# Supplementary Note: Sequential mutation of an antibody Fv against a GIY-YIG domain

The antibody had to recognize a mixed surface. One helix of the target offered aromatic Y64 and Y68 beside basic K67 and K73 and polar Q74, with acidic E63 close by. A strand and loop added nonpolar I15 and charged K13. A binder therefore had to cover rings, answer positive charge and satisfy polar groups at once. The structures and outcomes here were all computed, not measured, so the effects described are likely but unverified predictions.

Target, GIY-YIG domain-containing protein (Candidatus Yanofskybacteria): MYFVYIIQYSETKQIYIGSTNNLRHRLIEHNSHNTKSTHRTSGEWSLRYAEIYIDKQNALDREYKLKYHGSAKQKLLKRIEKSLL

Starting antibody, heavy (VH) and light (VL) variable domains: VH: QVQLVQSGGEVKKPGASVKVSCKASGYTFTDYHISWVRQAPGQGLEWMGWIELHNNVRKYAQKVQGRVSMTIDTHTSTANMELRSLRSDDTAVYYCAKIEIVMSLYGWYIKEFVWGQGTTVTVSS VL: DVVMTQSPLSLPVTLGQPASISCRSSQSLDYSDSYSGLSWFQQRPGQSPRRLIYKASTRDSGVPDRFSGSGSGTDFTLKISRVEAEDVGVYYCMQDYDVPFTFGGGTKVEIK

Predicted starting complex, target first:
């Protein structure tokens, strides 16, 4: 199974859209300490929304649409607004 | 400072192919898109597509889909655009552009949009 | 694809006077965080384009403050408060809201 997901950072409320075949592992990676340049974090990424696809290409196409089509992204964010921080 | 230096102008016959190169300097060749835009003589600007540098994902405008290939060479910091099966209406100045995207709270915007100098491609019999 | 319509096509202006260029999109370009995916470019004769405005109203680095952008939804405006000789060229709006990016047809600004 392939996931297209939205995570949100607690401190800045910044959203991130991605895809993965292992959502738990990917969330751990997003929250892992990556301080090669500068360590500056007091927040964390949390999962706000996910879609599931059997077909990998369907997931990739959806991820691309949500990233680069403001119309699609804004419709989704409005629909899930109560799930956002 | 960021610079994009493109290959020289070309004259081609219909049916041929052209490859325009775009060499980047003055920044890290990493999390950017290289976009290609063309301008026919006396006409406006037309977006042709882009390539994401870090994952080589490409998107092409419908009008050139099937005839265009966009590639990158990270070792030489060079992006290439190849247009095949040239027609006279492909005569244009071809620009590469560096596009740096920043994700905003609920959207995204282009933080930096830097143009190359342009490459004139003339297609004539 | 989002269709961008500019007006006027040609804009003769008097030096030192204001100028205004209109751009309309076939769909809303607004994001929930209060900006729009709309940019303005200037192309001086014989040169590459240069971005003036992004996010509909944010001036790009190094752009004189006589240039300003406004608008939201489907209607956008670029204003030059006092036209200077160096402002001669063609101005393009571009939406960067939905890929593929699309440009308006251009507005040629000339000194009369």
């Amino acid at each position: 199974m392939y996931f297209v997901y939205i995570i949100q950072y607690s401190e800045t409320k910044q959203i991130y859209i991605g895809s993965t075949n292992n959502l738990r592992h990917r969330l751990i990676e997003h929250n892992s300490h990556n301080t090669k340049s500068t360590h500056r974090t007091s927040g964390e990424w949390s999962l706000r929304y996910a879609e599931i696809y059997i077909d990998k290409q369907n997931a990739l196409d959806r991820e691309y649409k949500l990233k680069y089509h403001g119309s699609a992204k804004q419709k989704l964010l409005k629909r899930i607004e109560k799930s956002l921080l | 400072q960021v610079q994009l230096v493109q290959s020289g102008g070309e004259v081609k016959k219909p049916g041929a192919s052209v490859k325009v190169s775009c060499k980047a300097s003055g920044y890290t060749f990493t999390d950017y898109h290289i976009s290609w835009v063309r301008q026919a003589p006396g006409q406006g600007l037309e977006w042709m597509g882009w390539i994401e540098l870090h994952n080589n994902v490409r998107k092409y405008a419908q009008k050139v889909q099937g005839r265009v290939s966009m590639t990158i060479d990270t070792h030489t910091s060079t992006a290439n655009m190849e247009l095949r099966s040239l027609r006279s209406d492909d005569t244009a100045v071809y620009y590469c552009a560096k596009i740096e995207i920043v994700m905003s709270l609920y959207g995204w915007y282009i933080k930096e949009f830097v143009w190359g100098q342009g490459t004139t491609v003339t297609v004539s019999s | 694809d989002v269709v961008m319509t500019q007006s006027p096509l040609s804009l003769p202006v008097t030096l030192g006077q204001p100028a205004s260029i209109s751009c309309r999109s076939s769909q809303s370009l607004d994001y929930s965080d209060s900006y729009s995916g709309l940019s303005w470019f200037q192309q001086r004769p014989g040169q590459s384009p240069r971005r003036l405005i992004y996010k509909a109203s944010t001036r790009d680095s190094g752009v004189p403050d006589r240039f300003s952008g406004s608008g939201s939804g489907t209607d956008f405006t670029l204003k030059i408060s006092r036209v200077e000789a160096e402002d001669v060229g063609v101005y393009y709006c571009m939406q960067d809201y939905d890929v593929p990016f699309t440009f308006g047809g251009g507005t040629k600004v000339e000194i009369k």

Residues are numbered sequentially along each chain. Each mutant was built on the best design so far, called the template.

## 1. Heavy D31→E, heavy Y106→T, light F101→L

Following heavy D31→E and Y106→T with light F101→L, the complex with the target was predicted to be more stable, and this mutant became the template. Heavy residue 106, in CDR-H3, kept its backbone H-bond to target Q74 and its packing on L77 despite losing the ring. Heavy 31 (CDR-H1) and light 101 (CDR-L3) had no steady target contact before or after. Elsewhere, heavy M103 gained packing on target Y68, while the heavy W108 side chain lost its H-bond to the backbone of K67. These small shifts do not clearly explain the gain, which belongs to the three mutations together.

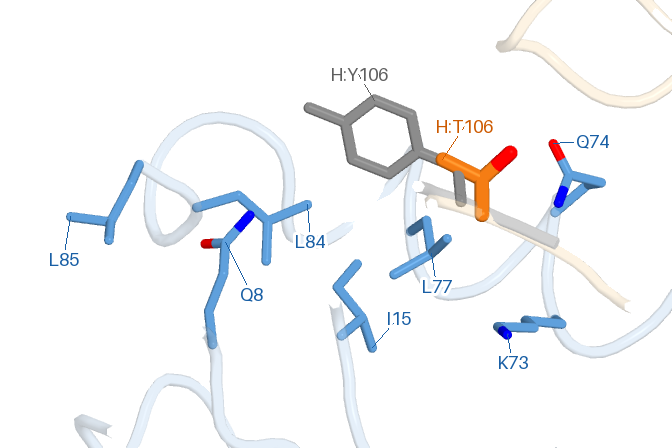
Heavy Y106→T, with the old side chain in gray, the new one in orange and target residues, including Q74 and L77, in blue. Only one of the repeated predictions is pictured each time, with dashes for its possible hydrogen bonds; the text counts only contacts that most of the models share.

## 2. Heavy W50→V, heavy T106→N, light Y97→Q

The mutant carrying heavy W50→V and T106→N with light Y97→Q was set against the template, and its predicted binding was far inferior; the template stayed. Heavy W50, in CDR-H2, had made an H-bond to target Y64 and packed on Y68. Light Y97, in CDR-L3, had paired backbone to backbone with G70 and packed on G70 and S71. For the mutant, the model settled on no reliable binding arrangement, so its new contacts cannot be read. Losing two aromatic side chains at once probably hurt, but the shares of the three mutations are unknown.

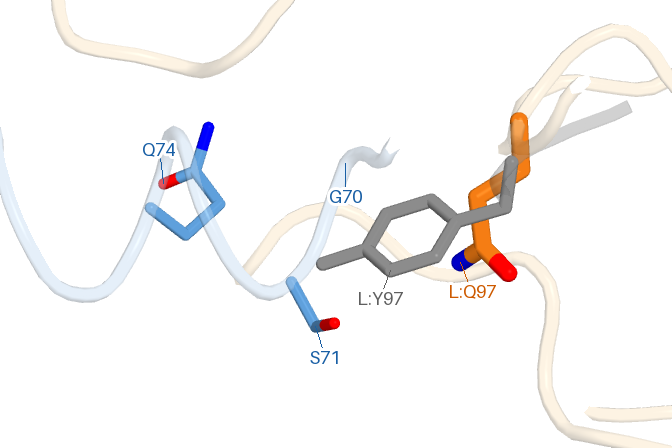
Light Y97→Q beside target G70, S71 and Q74.

## 3. Heavy M103→N, heavy T106→Y, light D98→E

The verdict on heavy M103→N and T106→Y with light D98→E was reduced predicted binding, and the template was kept. Heavy M103, in CDR-H3, had packed on target K67 and Y68 and made a backbone H-bond to Q14; N103 instead made an H-bond to K73. Heavy Y106 lost the steady contacts of T106. Light E98, in CDR-L3, still packed on H69 and bonded to S71, and added an H-bond to H69, but lost the one to the backbone of G70. One plausible cost was the exchange of a large nonpolar side chain for a small polar one at heavy 103, though the mutations were not separated.

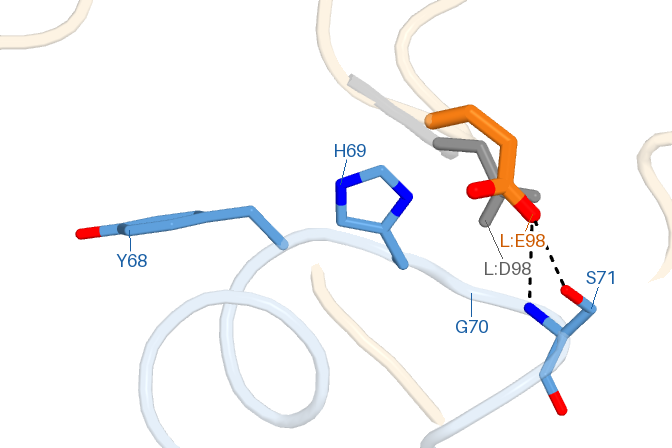
Light D98→E near target H69, G70 and S71.

## 4. Heavy V57→D, heavy K59→Y, heavy W108→Q

The mutant with heavy V57→D, K59→Y and W108→Q, set against the template, was predicted to be a much weaker binder of the target, and was not carried forward. In CDR-H2, V57 had packed on target Y64, whereas D57 sat near E63, which has the same charge. Y59 packed on Y64 as K59 had. In CDR-H3, W108 gave up its packing on Y68, and Q108 made H-bonds to K73 and the backbone of K67. Neighboring heavy residues 104, 105 and 106 also lost contacts. Repulsion between D57 and E63 probably contributed, but the trial cannot apportion the loss.

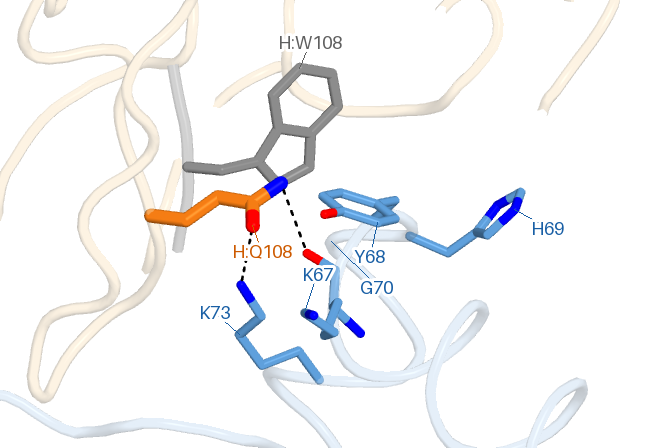
Heavy W108→Q near target K67, Y68 and K73.

## 5. Heavy M103→Q

Following heavy M103→Q, the complex with the target was predicted to be about equally stable, so the template did not change. The Q103 side chain made H-bonds to target K73 and to the backbone of K67, and still packed on K67. In exchange, the residue lost its backbone H-bond to Q14 and its packing on Y68. Nearby, heavy S104 moved its backbone H-bond from Q14 to K73, and heavy L105 lost its packing on K13. New polar contacts probably offset the lost nonpolar ones.

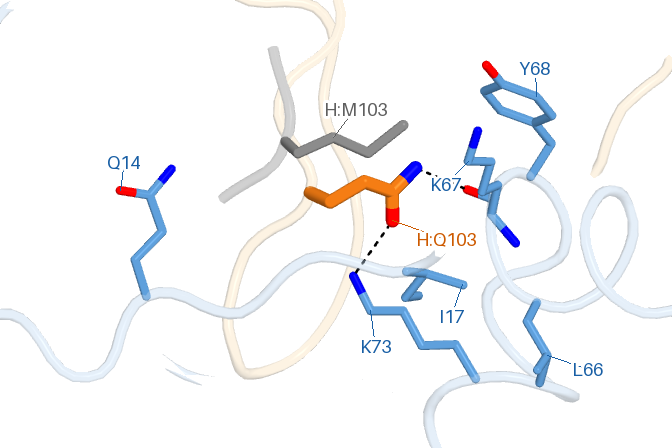
Heavy M103→Q beside target Q14, K67, Y68 and K73.

## 6. Heavy M103→Q, heavy L105→I, heavy T106→Y

The mutant combining heavy M103→Q, L105→I and T106→Y was set against the template, and its predicted binding was superior; it became the new template. Q103 made the same contacts with target K67 and K73 as it had alone. I105 lay only loosely against Q8, K13, I15 and L77, and Y106 had no steady contact. Farther off, heavy E52 in CDR-H2 exchanged its packing on Y68 for a salt bridge with K67. That pairing of opposite charges may have helped. Because M103→Q alone had changed little, the gain probably needed one or both of the other mutations.

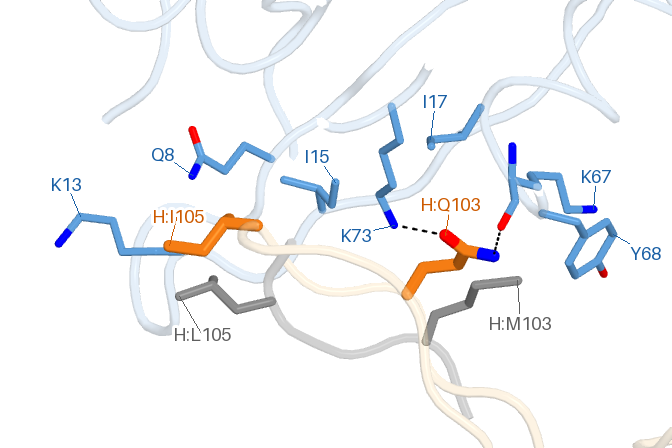
Heavy M103→Q and L105→I near target K13, I15, K67 and K73.

## 7. Heavy S104→D

The verdict on heavy S104→D was improved predicted binding, and the mutant became the template. This CDR-H3 residue touched the target only lightly before and after, but D104 lay near K13 as well as K73. Its neighbors changed more: heavy Q103 gained a backbone-to-backbone H-bond with I15 and packed on it, and heavy I105 gained one with K13. Heavy W108 lost its packing on K67. An acidic side chain probably suits this lysine-bearing surface.

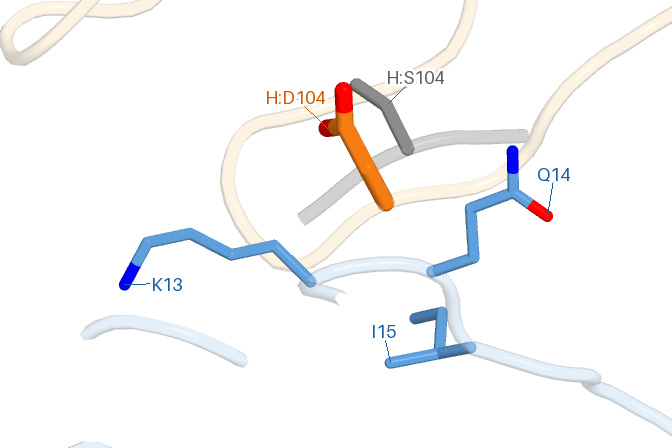
Heavy S104→D beside target K13, Q14 and I15.

## 8. Heavy N55→R, heavy V102→I, light Y31→Q

The mutant with heavy N55→R and V102→I and light Y31→Q, set against the template, was predicted to be a weaker binder of the target, and the template stayed. In CDR-H2, N55 had only grazed target K67; R55 formed a salt bridge with E63 but placed like charge near K67. In CDR-L1, Y31 had packed on G70 and Q74, while Q31 touched only G70, and lightly. Heavy 102 had no steady contact either way. The lost ring at light 31 is one likely cost, not isolated here.

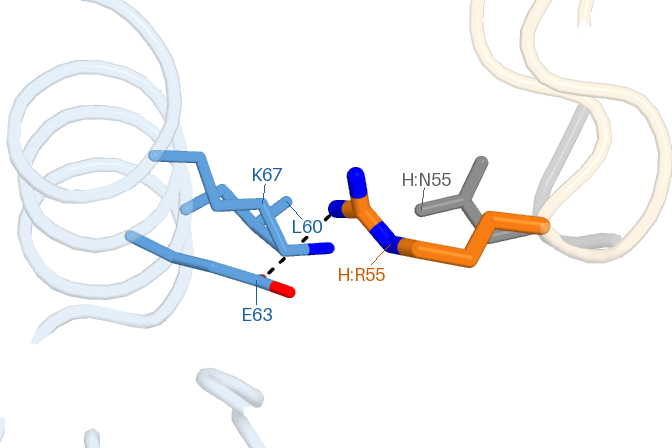
Heavy N55→R between target E63 and K67.

## 9. Heavy G107→S

Following heavy G107→S, the complex with the target was predicted to be less stable, and the template was retained. This CDR-H3 residue kept its backbone H-bond to target K73. The losses lay nearby: heavy Q103 no longer paired with or packed on I15, and heavy I105 no longer paired with K13. Heavy Y106 gained packing on L77. The added side chain may have disturbed the loop, since glycine is the smallest residue.

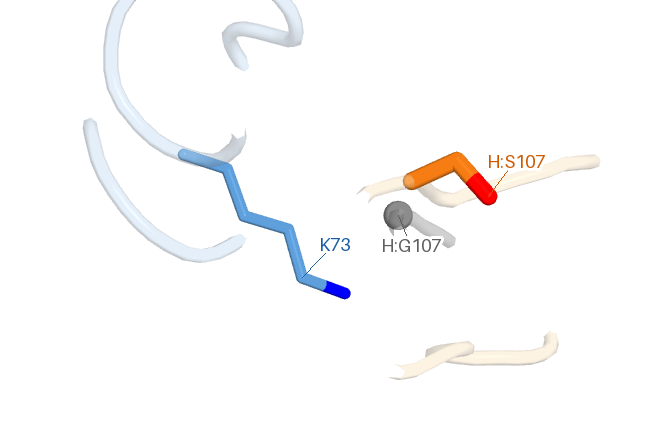
Heavy G107→S beside target K73.

## 10. Heavy E52→W

The heavy E52→W mutant was set against the template, and its predicted binding was inferior; it was set aside. E52, in CDR-H2, had made a salt bridge with target K67 and an H-bond to Y68. W52 only brushed Y68. The backbone pairings of heavy Q103 with I15 and heavy I105 with K13 were also lost. Tryptophan carries no charge to answer the lysine, which probably mattered more than its larger ring.

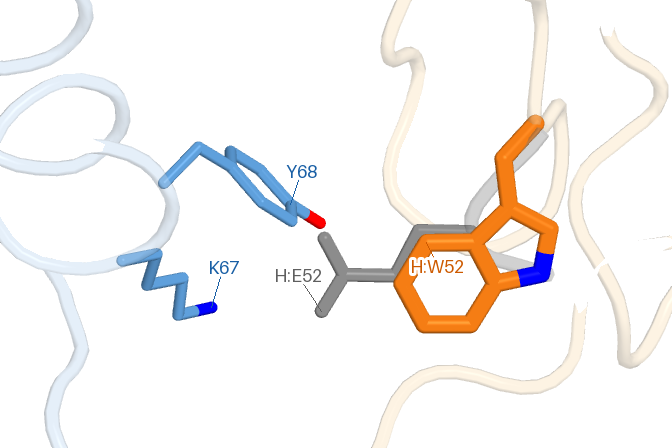
Heavy E52→W near target K67 and Y68.

## 11. Heavy N55→R, heavy R58→P, light S32→G

The verdict on heavy N55→R and R58→P with light S32→G was reduced predicted binding, and the template stayed. R55 again bridged to target E63 while sitting near like-charged K67. Heavy 58, also in CDR-H2, had no steady contact before or after, but neighboring V57 lost its packing on Y64. In CDR-L1, G32 kept the backbone H-bond to Q74 but, having no side chain to offer, lost the second one. Which mutation cost most is unresolved.

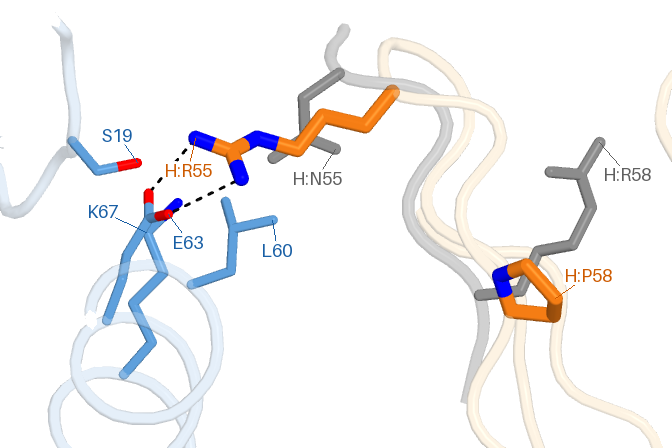
Heavy N55→R and R58→P near target E63 and K67.

## 12. Heavy G107→L, light Y31→H, light D33→R

The mutant with heavy G107→L and light Y31→H and D33→R, set against the template, was predicted to be a much weaker binder of the target, and was dropped. L107 kept the backbone H-bond to target K73, but heavy Q103 lost I15 and heavy E52 lost its salt bridge with K67. Light H31 merely skimmed G70 and Q74, where tyrosine had packed. Light 33, also in CDR-L1, had no steady contact either way. Bulk at heavy 107 may have contributed, but the three effects were not separated.

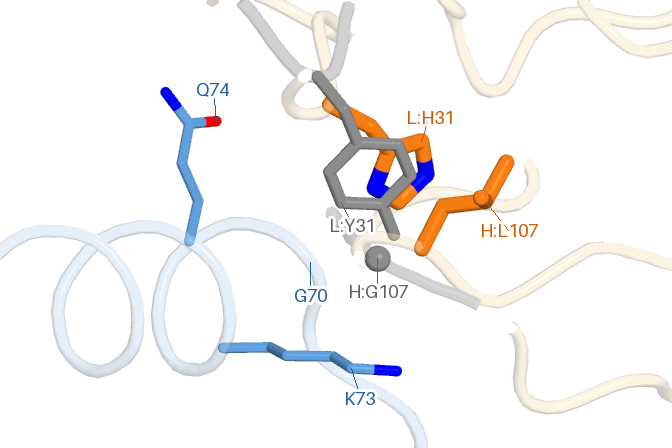
Light Y31→H and heavy G107→L near target G70, K73 and Q74.

## 13. Heavy I105→L

Following heavy I105→L, the complex with the target was predicted to be less stable, so the template was kept. In CDR-H3, I105 had paired backbone to backbone with target K13 and packed on K13 and L84. L105 retained only the packing on K13, and heavy Q103 lost its contacts with I15. The two side chains are equally nonpolar, so the difference probably lies in shape.

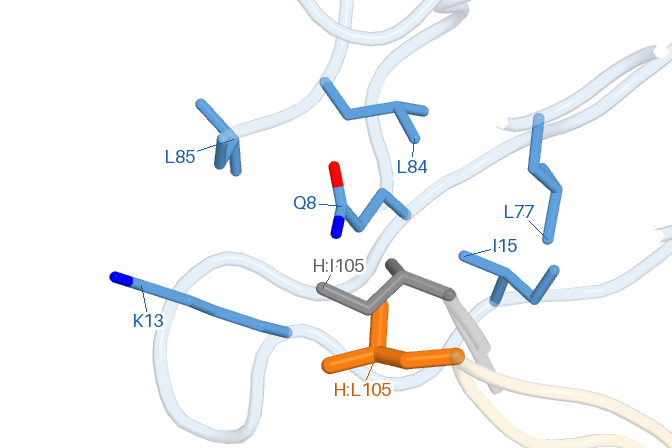
Heavy I105→L near target K13, I15 and L84.

## 14. Heavy E52→Y

The heavy E52→Y mutant was set against the template, and its predicted binding was inferior; the template stayed. Y52 touched target Y68 only lightly, and the salt bridge with K67 and H-bond to Y68 were gone. Heavy Q103 and I105 again lost their backbone pairings with I15 and K13. The missing negative charge is the likeliest cause.

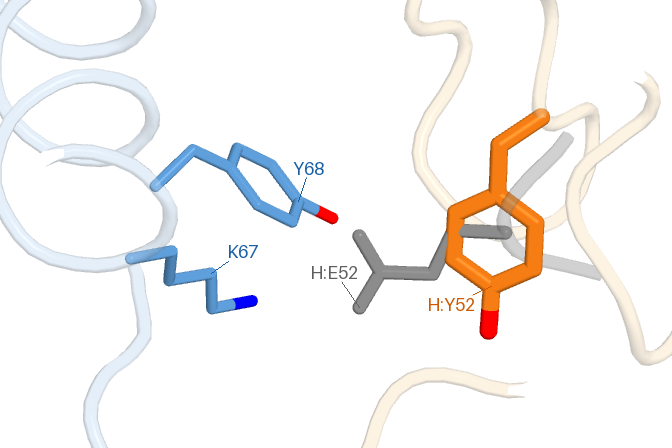
Heavy E52→Y near target K67 and Y68.

## 15. Light D33→Q

The verdict on light D33→Q was essentially unchanged predicted binding, and the template was not replaced. Neither side chain, in CDR-L1, made steady contact with the target, which fits the small effect.

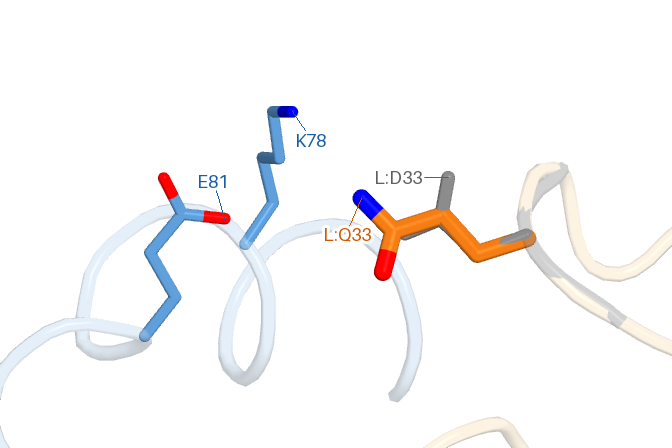
Light D33→Q, with target K78 and E81 drawn.

## 16. Heavy H33→L, heavy W108→F, light S32→T

The mutant with heavy H33→L and W108→F and light S32→T, set against the template, was predicted to be a roughly equivalent binder of the target, and the template stayed. In CDR-H1, L33 lost the H-bond of H33 to target Y68. F108 still packed on Y68 and added K67, while light T32 kept both H-bonds to Q74. Retaining an aromatic ring at 108 and a hydroxyl at light 32 probably limited the change.

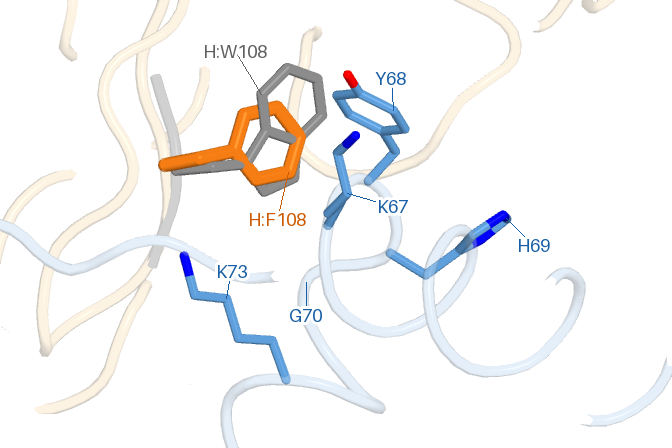
Heavy W108→F beside target K67 and Y68.

## 17. Heavy T30→Q, heavy W50→I, heavy H54→Q

Following heavy T30→Q, W50→I and H54→Q, the complex with the target was predicted to be far less stable, and the template was retained. In CDR-H2, W50 had made an H-bond to target Y64 and packed on Y68, and H54 had made an H-bond to Y16. I50 and Q54 made no steady contact. Heavy 30, in CDR-H1, had none before or after. Isoleucine offers neither a ring nor a polar side-chain group, a likely part of the loss.

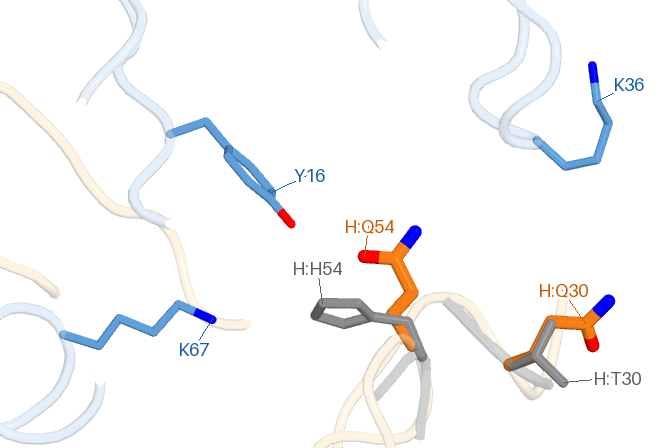
Heavy H54→Q and T30→Q, with target Y16, K36 and K67 drawn.

## 18. Heavy E52→L, light D33→N, light D98→S

The mutant with heavy E52→L and light D33→N and D98→S was set against the template, and its predicted binding was far inferior; it was not adopted. L52 packed on target Y68 but lost the salt bridge with K67. Light S98 kept the side-chain H-bond to the backbone of G70, and light 33 still lacked steady contact. Heavy H33 lost its H-bond to Y68, and heavy Q103 its contacts with I15. Loss of charge at heavy 52 probably contributed, within a combined result.

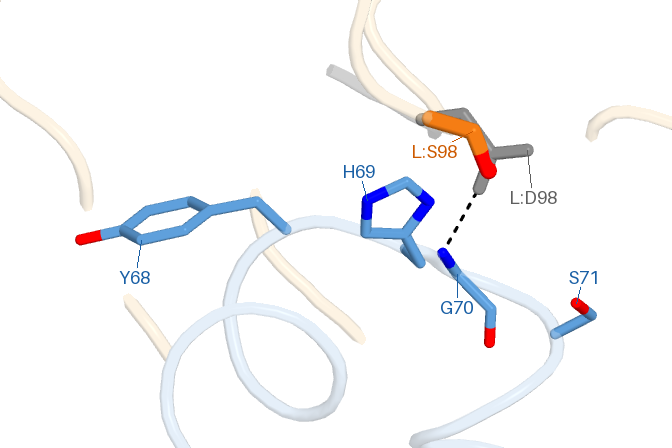
Light D98→S near target H69, G70 and S71.

## The final design

The best design overall was the heavy S104→D mutant of trial 7, predicted to bind far better than the starting antibody. It differed from the start by heavy D31→E, M103→Q, S104→D and L105→I, and light F101→L; heavy 106 had returned to tyrosine.

Final antibody, heavy and light variable domains: VH: QVQLVQSGGEVKKPGASVKVSCKASGYTFTEYHISWVRQAPGQGLEWMGWIELHNNVRKYAQKVQGRVSMTIDTHTSTANMELRSLRSDDTAVYYCAKIEIVQDIYGWYIKEFVWGQGTTVTVSS VL: DVVMTQSPLSLPVTLGQPASISCRSSQSLDYSDSYSGLSWFQQRPGQSPRRLIYKASTRDSGVPDRFSGSGSGTDFTLKISRVEAEDVGVYYCMQDYDVPLTFGGGTKVEIK

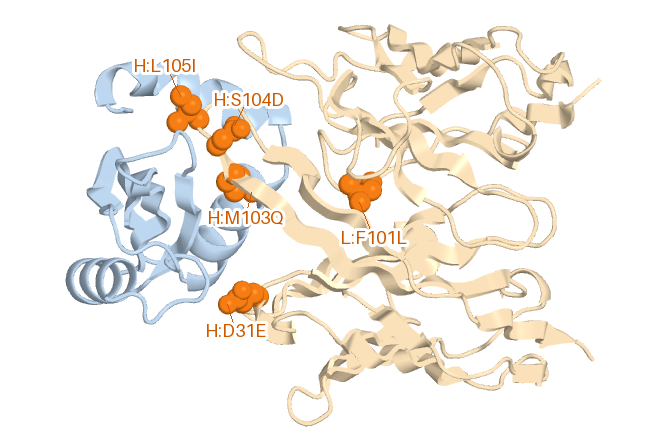
The whole final complex, with the target in pale blue, the binder in pale orange and the side chains that differ from the start as orange spheres.

## What this target wants from a binder

The predictions favored an acidic side chain at heavy 52, facing target K67: tryptophan and tyrosine each lowered predicted binding alone, and leucine did so in a group. They also favored aspartate at heavy 104, near K13 and K73. At heavy 105, isoleucine was preferred to leucine once that aspartate was present. Glutamine at heavy 103 was neutral alone but featured in the improved loop.

Aromatic side chains seemed to suit the tyrosine-rich helix. Tryptophan at heavy 50 is best kept, since valine and isoleucine both appeared in strongly weakened groups. At heavy 108, phenylalanine was tolerated in a group, whereas glutamine appeared in a poor one. Tyrosines at light 31 and 97 also look worth keeping, though their replacements were never tested alone. Light 32 seemed to want a small hydroxyl side chain.

The predictions advised against adding a side chain at heavy 107, where serine alone was harmful. More tentatively, they discouraged acid at heavy 57, near E63, and arginine at heavy 55, near K67. Light 33 tolerated glutamine and offers little to gain. At heavy 106, threonine and tyrosine both appeared in improved groups, so no preference can be claimed.